Scientist: The target is a DUF4258 domain-containing protein from Bacillaceae.

Target sequence: MFDKKQLKDFMKERFSLTVDTRMIGEETVLLYHEELDESLISKDMLQQLPNPVLFQTYIYNKQSEWIIGVALESETNNPLFLICLKDGERVYSRNLK

Starting binder: MVKFKRLGNDEGFEEFENNEDFKKIVERAIEIFGEDYEVNPVVLIDGKPGVELQPKNKRSVFRKGIDAEDLKDEEAIEEFFAFIKRRLKKR

Predicted structure:
């Protein structure tokens, strides 16, 4: 399961950003494919994701708004896909399967 | 009559379904969001109690948990609702 500790390590490794885990907001969103922004998730990747998609989402606001979404397999909670937004723009994505 | 939804993780479900402090939080969520959302109690994938908000005109849902140790902490409860309000405003 992808958690706040893994998020902290990821942000430092990928973006050289040291985050305070106490300032990380969390939410879970269940989104249907028609609600997903195609500019952020390619059609090829979308075809590999379930419908609806369960996202565990992390929000971190310091100088920029960071939103990290982790798509999860609903029965196992295994991570399928990770997307990172900085101020609303995709700066990273990765198939985690 | 509060029904708990499960997200494939039912550890802690019985712990929270009769918790009076949690029931009050769900009732407040219904008061705040119930005109536009169906509001249900849930236990999230990490085992936290929380609320599920489904817009009455959409199938998608938003879920937010609160730490079990914060169920009597009014400052934490206020931040829980403030967080939800901020996120719904951006959607």
């Amino acid at each position: 399961m992808f958690d706040k500790k893994q998020l902290k390590d990821f942000m430092k490794e990928r973006f050289s950003l040291t985050v305070d885990t106490r300032m990380i907001g969390e939410e879970t969103v269940l989104l249907y494919h028609e609600e997903l922004d195609e500019s952020l998730i390619s059609k090829d990747m979308l075809q590999q994701l379930p419908n609806p998609v369960l996202f565990q989402t992390y929000i971190y606001n310091k100088q920029s708004e960071w939103i990290i979404g982790v798509a999860l397999e609903s029965e196992t909670n295994n991570p399928l896909f990770l997307i990172c937004l900085k101020d609303g723009e995709r700066v990273y994505s990765r198939n985690l399967k | 009559m509060v029904k708990f939804k499960r997200l494939g993780n039912d550890e802690g479900f019985e712990e929270f379904e009769n918790n009076e402090d949690f029931k009050k939080i769900v009732e407040r969520a219904i008061e705040i969001f119930g005109e536009d959302y169906e509001v249900n109690p849930v236990v999230l994938i990490d085992g936290k109690p929380g609320v599920e908000l489904q817009p009455k005109n959409k199938r998608s849902v938003f879920r937010k948990g609160i730490d079990a140790e914060d169920l009597k902490d009014e400052e934490a409860i206020e931040e829980f609702f403030a967080f939800i309000k901020r996120r719904l405003k951006k959607r």

All structures and binding effects here are computed predictions, not measurements.

The first design carries I45→P and F62→L. The binder's loop residue I45 rests against target N77, and F62, in strand 3, against target E27. Would this pair be considered affinity-maturing?

Colleague: No, predicted affinity erodes sharply. No reliable bound structure emerges, so contacts cannot tell us which mutation is responsible. The starting binder remains the baseline.

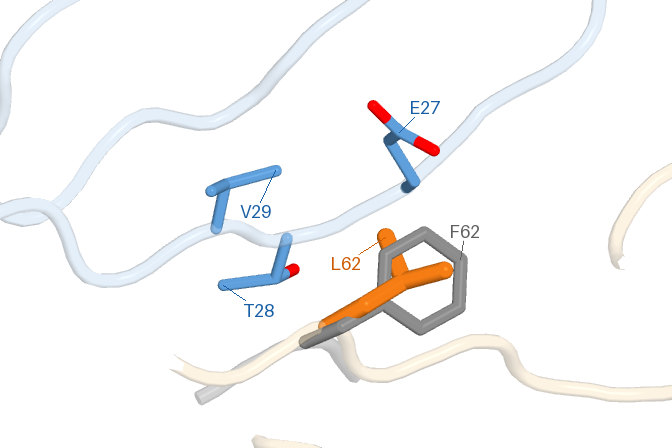
F62→L is shown with the old side chain gray, the new one orange, and target E27, T28 and V29 blue. Each close-up shows one of several predicted models, with close polar atoms joined by dashes; the description keeps to bonds found in a majority of the models.

Scientist: In the binder's loops, S60 touches target L31 and hydrogen-bonds to E35, while R91 touches target V29 and forms a salt bridge with E27. Should I prioritize S60→R with R91→E?

Colleague: No, predicted binding falls steeply, leaving the binder's placement uncertain. A negative charge near target E27 may turn attraction into repulsion, though S60→R could also contribute.

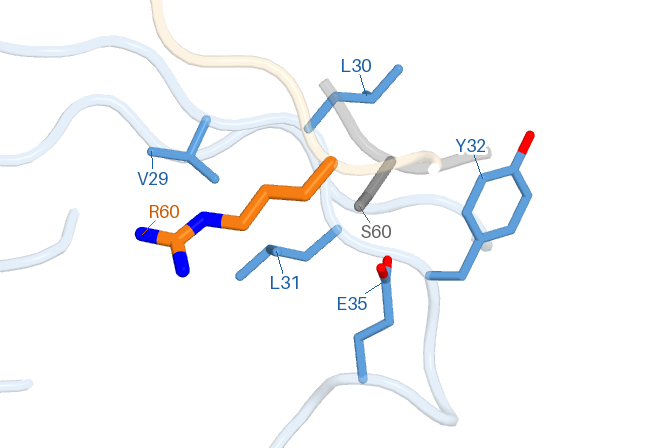
S60→R is shown near target L31, Y32 and E35.

Scientist: Suppose R59→W, R63→Q, F83→R and R91→L were present. Loop residue R59 contacts target Y32 and pairs with E34, R63 in strand 3 bonds backbone to backbone with target T28, F83 in helix 3 meets target G25 and E26, and R91 pairs with target E27. Would this be a poorer binder?

Colleague: Yes, a far poorer one in the prediction, with no dependable arrangement. Removing two salt bridges to an acidic surface is a plausible cause.

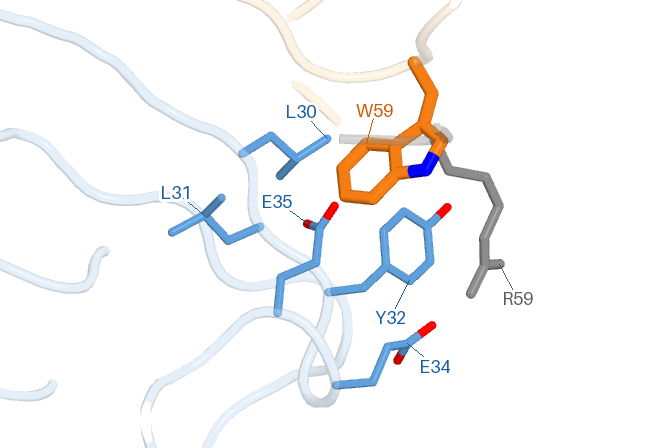
R59→W is shown near target Y32, E34 and E35.

Scientist: Consider I45→A, F62→V, K64→R and F83→H. K64, in strand 3, lies against target E26 and hydrogen-bonds to its backbone; the others touch target N77 and the stretch from G25 to E27. Is this design tighter or looser than the baseline?

Colleague: Much looser, as modelled. The complex is too uncertain to interpret, although giving up three hydrophobic side chains may cost packing.

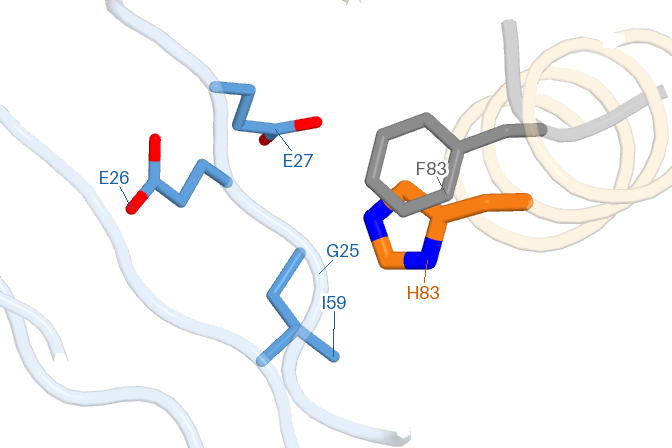
F83→H is shown with target G25, E26, E27 and I59.

Scientist: Would L7→Y, R59→F, S60→V and R63→K mature affinity? Loop residue L7 has no lasting contact, while R59, S60 and R63 bond to target E34, E35 and T28, respectively.

Colleague: No, computed affinity drops heavily, and no trustworthy binding geometry appears. Phenylalanine and valine side chains cannot supply the polar bonds to those glutamates, which may contribute.

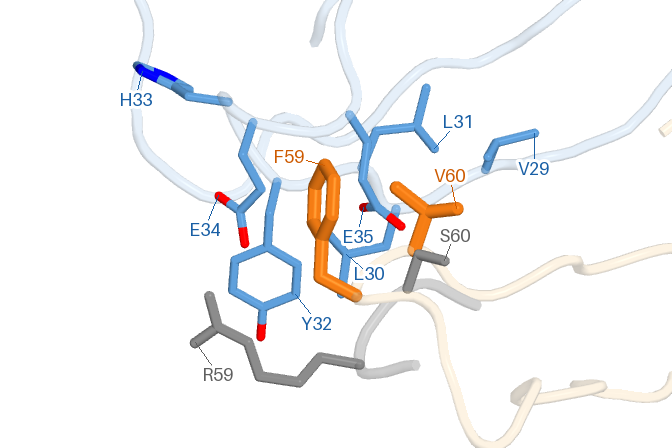
R59→F and S60→V are overlaid on the earlier design's pose, near target Y32, E34 and E35.

Scientist: R87, in binder helix 3, touches target I59 and forms a salt bridge with E27, and R63 pairs with the backbone of target T28. Should I prioritize R63→V with R87→K?

Colleague: No, expected binding falls greatly, with no clear docking position. Lysine keeps the charge but lacks arginine's reach and broad bonding group. That might matter, but the valine's effect cannot be separated out.

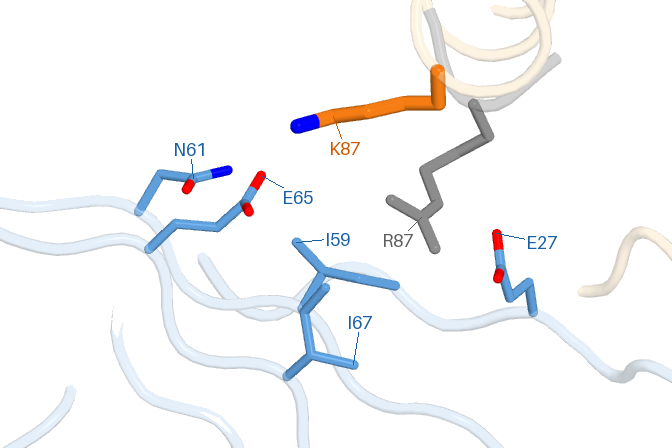
R87→K is overlaid on the earlier design's pose, near target E27, I59 and E65.

Scientist: Suppose L44→T and F83→Y were present. L44, in strand 1, only grazes target T28, and F83 lies against target G25 and E26. Would the binder become poorer?

Colleague: No, it is predicted to bind better, and both mutations enter the baseline. T44 makes no persistent contact, while Y83 sits against target G25 and E27 and hydrogen-bonds to E27. Tyrosine plausibly suits this polar patch by adding a hydroxyl to the ring, though T44 may contribute too.

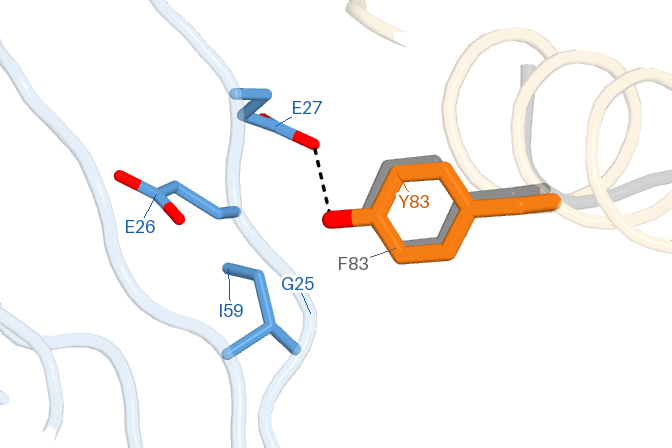
F83→Y is shown with target G25, E26, E27 and I59.

Scientist: Binder I45 now touches target M1, and its loop neighbor D46 sits near the similarly charged target E26. F62 and R63 still meet target E27 and T28. Is a design with I45→F, D46→K, F62→H and R63→N tighter or looser?

Colleague: Far looser by prediction. Reversing the charge at 46 looks sensible in isolation, but with no credible complex, contacts do not explain the result.

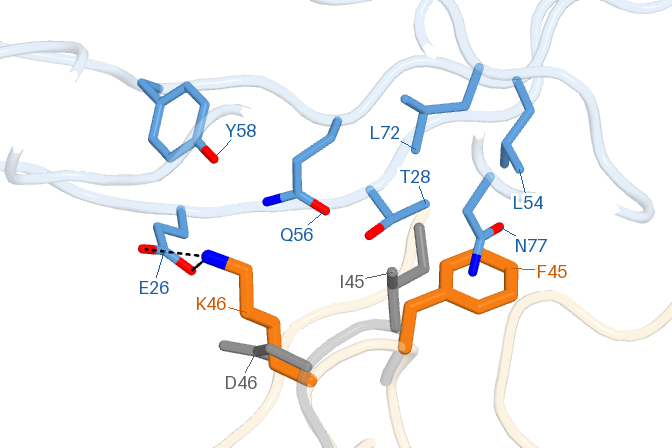
I45→F and D46→K are shown near target E26, T28, L72 and N77.

Scientist: Would K5→E, R59→P, R63→A and I77→L be affinity-maturing? Binder K5, in a loop, and I77, in helix 3, lack stable contacts. R59 engages target Y32 and E34, and R63 the backbone of target T28.

Colleague: No, modelled affinity erodes severely. A63 keeps the backbone bond and P59 still touches target Y32, but the salt bridge to E34 disappears. That loss, or proline's constraint on the loop, could be involved.

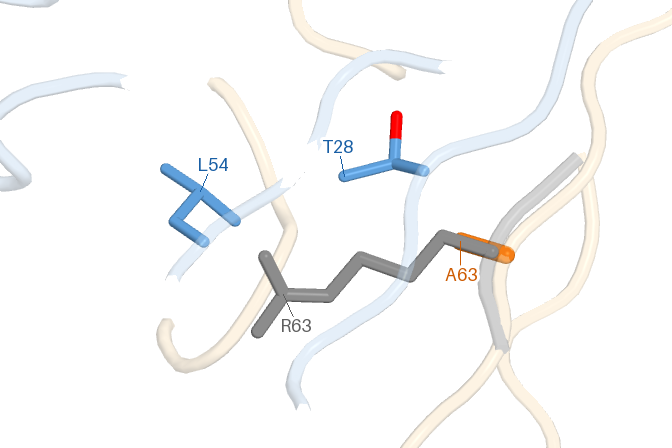
R63→A is shown beside target T28 and L54.

Scientist: Should I prioritize I45→P with K64→I? I45 contacts target M1, while K64 lies along target E26 and E27 and bonds to the E26 backbone.

Colleague: No, predicted binding falls sharply, and the bound arrangement is unresolved. Isoleucine's side chain offers these glutamates neither a charge nor a hydrogen bond, which may be part of the cost.

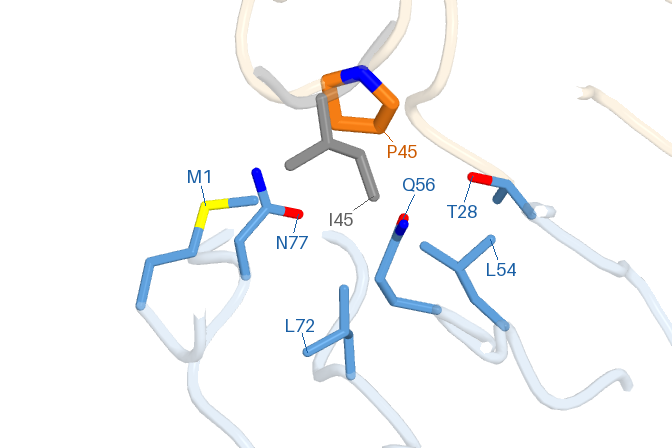
I45→P is shown near target M1, T28, L72 and N77.

Scientist: Suppose I45→P came with R63→M. I45 touches target M1, and R63 holds target T28 through the backbone. Would that make a poorer binder?

Colleague: No, a better one in the model, and it becomes the baseline. P45 nestles against target T28 and L72 and makes a backbone hydrogen bond to N77. M63 keeps its backbone bond and adds packing against target T28, while binder K48 gains a salt bridge with target E26. Closer nonpolar contact around T28 may explain the gain. Since P45 also appears in two much weaker predictions, its companions seem to matter.

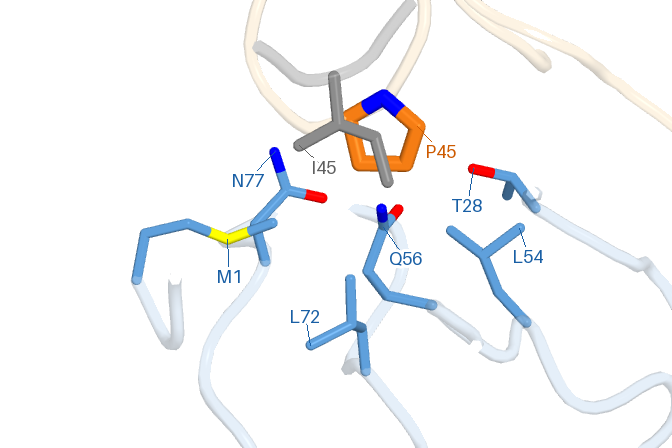
I45→P is shown with target M1, T28, L72 and N77.

Scientist: T44 just brushes target T28, while M63 both presses against it and bonds to its backbone. Is the design with T44→S and M63→A tighter or looser?

Colleague: Looser, as computed. S44 still brushes target T28, and A63 keeps the backbone bond but loses the packing. This suggests methionine's side chain is useful, without isolating it.

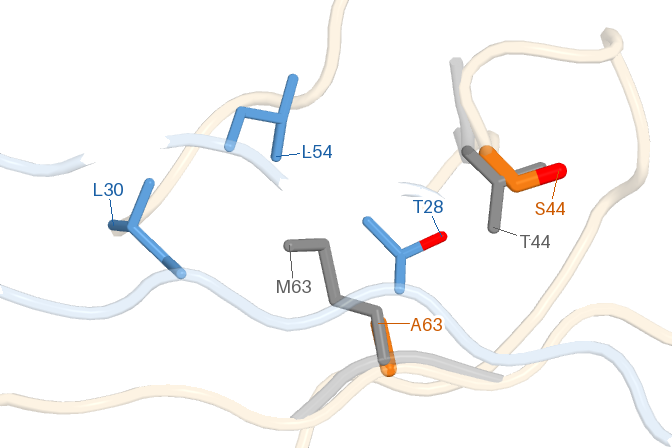
M63→A and T44→S are shown with target T28, L30 and L54.

Scientist: Would K64→R with Y83→F mature affinity? K64 contacts target E26 and E27, and Y83 touches target G25 and hydrogen-bonds to E27.

Colleague: No, predicted affinity erodes greatly. R64 keeps the bond to the target E26 backbone but loses the packing. F83 meets target G25 and E26 without bonding to E27. Both conservative mutations give up contact with target E27, a likely reason for the drop.

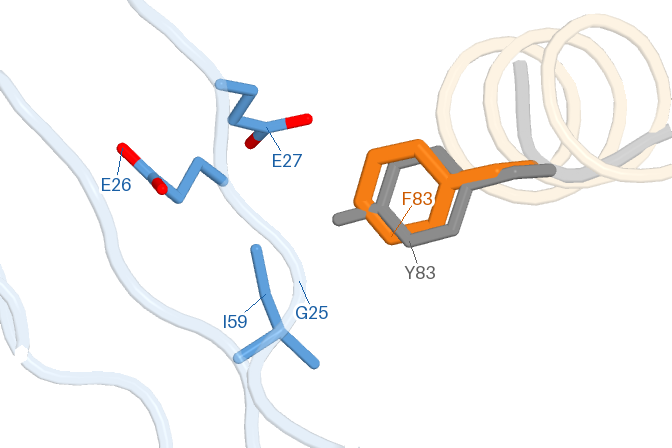
Y83→F is shown with target G25, E26, E27 and I59.

Scientist: Should I prioritize L7→Y, N9→P, V61→S and K64→Y? L7 now touches target L30, as does V61 in strand 3, which also bonds to its backbone. Loop residue N9 has no regular partner, and K64 lies along target E26 and E27.

Colleague: Yes, predicted binding rises, and all four join the baseline. Y7 reaches target L54 and makes a backbone hydrogen bond to N77, P9 stays unengaged, and S61 retains only the backbone bond. Y64 rests on target E27 and hydrogen-bonds to it.

Elsewhere, binder F62 shifts from target E27 to V29, Y83 moves its hydrogen bond to the target E26 backbone, and K48 loses its salt bridge. The new tyrosines may help by combining packing with polar bonds, but no single mutation can take the credit.

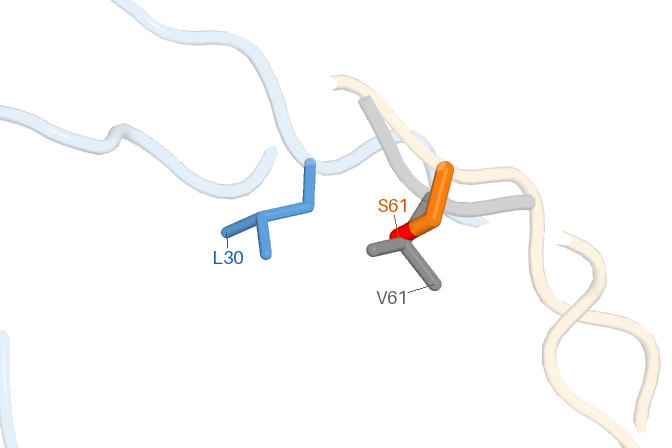
V61→S is shown beside target L30.

Scientist: Suppose F16→Y and F62→L were present. F16, in helix 1, makes no consistent contact, and F62 leans on target V29. Would binding be poorer?

Colleague: No, it is expected to be about as good, so the baseline stays. Y16 gains no contact and L62 still meets target V29, suggesting that this spot does not require an aromatic ring.

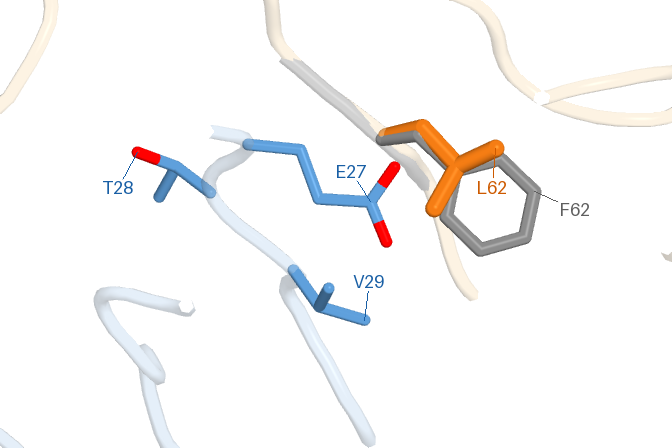
F62→L is shown with target E27, T28 and V29.

Scientist: P45 contacts target T28, L72 and N77, and M63 also covers T28. Is the design with P45→Y and M63→V tighter or looser?

Colleague: Looser in the prediction. Y45 touches target Q56, L72 and N77 and keeps its backbone bond, but leaves T28. V63 retains both interactions with target T28, and binder S60 even gains hydrogen bonds. The contacts give no clear explanation; perhaps proline's rigidity or methionine's reach matters.

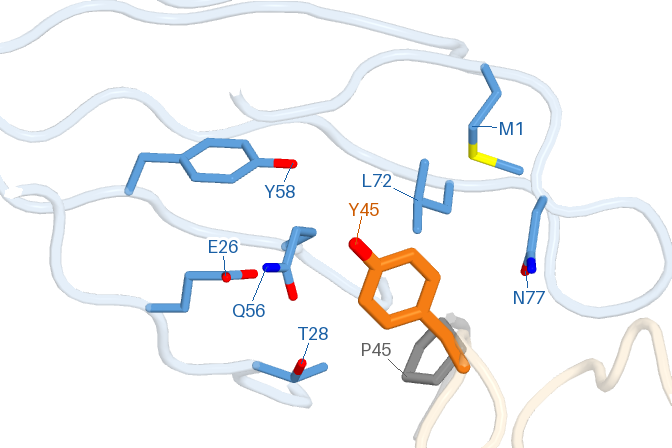
P45→Y is shown near target T28, Q56, L72 and N77.

Scientist: Would K58→H, S60→A, S61→F and M63→T be affinity-maturing? Loop residue K58 has no lasting contact, S60 bonds to target E35, and S61 and M63 pair with target L30 and T28.

Colleague: No, computed affinity falls a long way. H58 picks up a hydrogen bond to target E35, while A60 only skims the surface. F61 and T63 keep the backbone pairing and touch their partners. Binder Y7 and Y83 lose packing against target L54 and E26, and binder K48 regains its bridge to target E26 but approaches the positive target K4. These scattered losses may outweigh the gains.

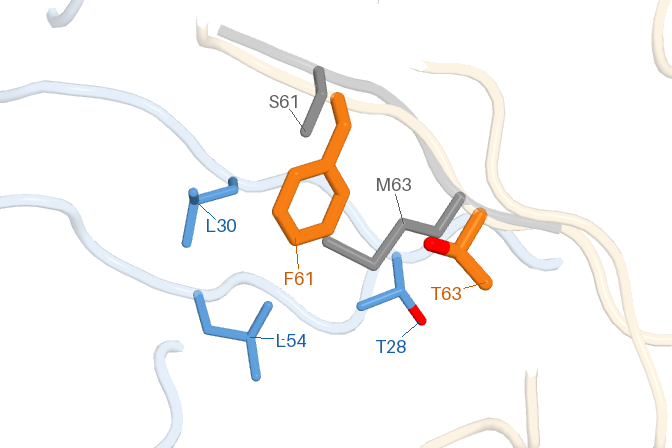
S61→F and M63→T are shown with target T28, L30 and L54.

Scientist: Which design is best overall?

Colleague: The one carrying L7→Y, N9→P, L44→T, I45→P, V61→S, R63→M, K64→Y and F83→Y, which is predicted to bind far better than the start.

Final binder: MVKFKRYGPDEGFEEFENNEDFKKIVERAIEIFGEDYEVNPVVTPDGKPGVELQPKNKRSSFMYGIDAEDLKDEEAIEEFFAYIKRRLKKR

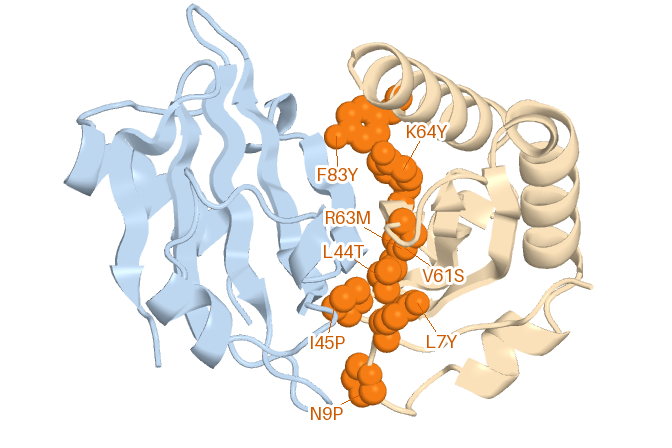
The final complex shows the target in pale blue and the binder in pale orange, with side chains that differ from the start as orange spheres.

Scientist: What does this target want from a binder?

Colleague: The predictions favor a strand whose positions 61 and 63 pair with the backbone of target L30 and T28. Around it, they favor nonpolar packing: M63 and P45 at target T28, and phenylalanine or leucine at 62 against target V29. Tyrosines at binder 7, 64 and 83 combine packing with hydrogen bonds, the latter two at target E27 and E26.

The target's acidic groups are met by positive charges or hydrogen-bond donors: binder R59 for E34, S60 for E35, R87 and R91 for E27, and K90 for E65. The predictions argue against removing the partners of target E27, E34 and E35, or shortening M63. Because mutations come in groups here, these preferences are best supported in combination.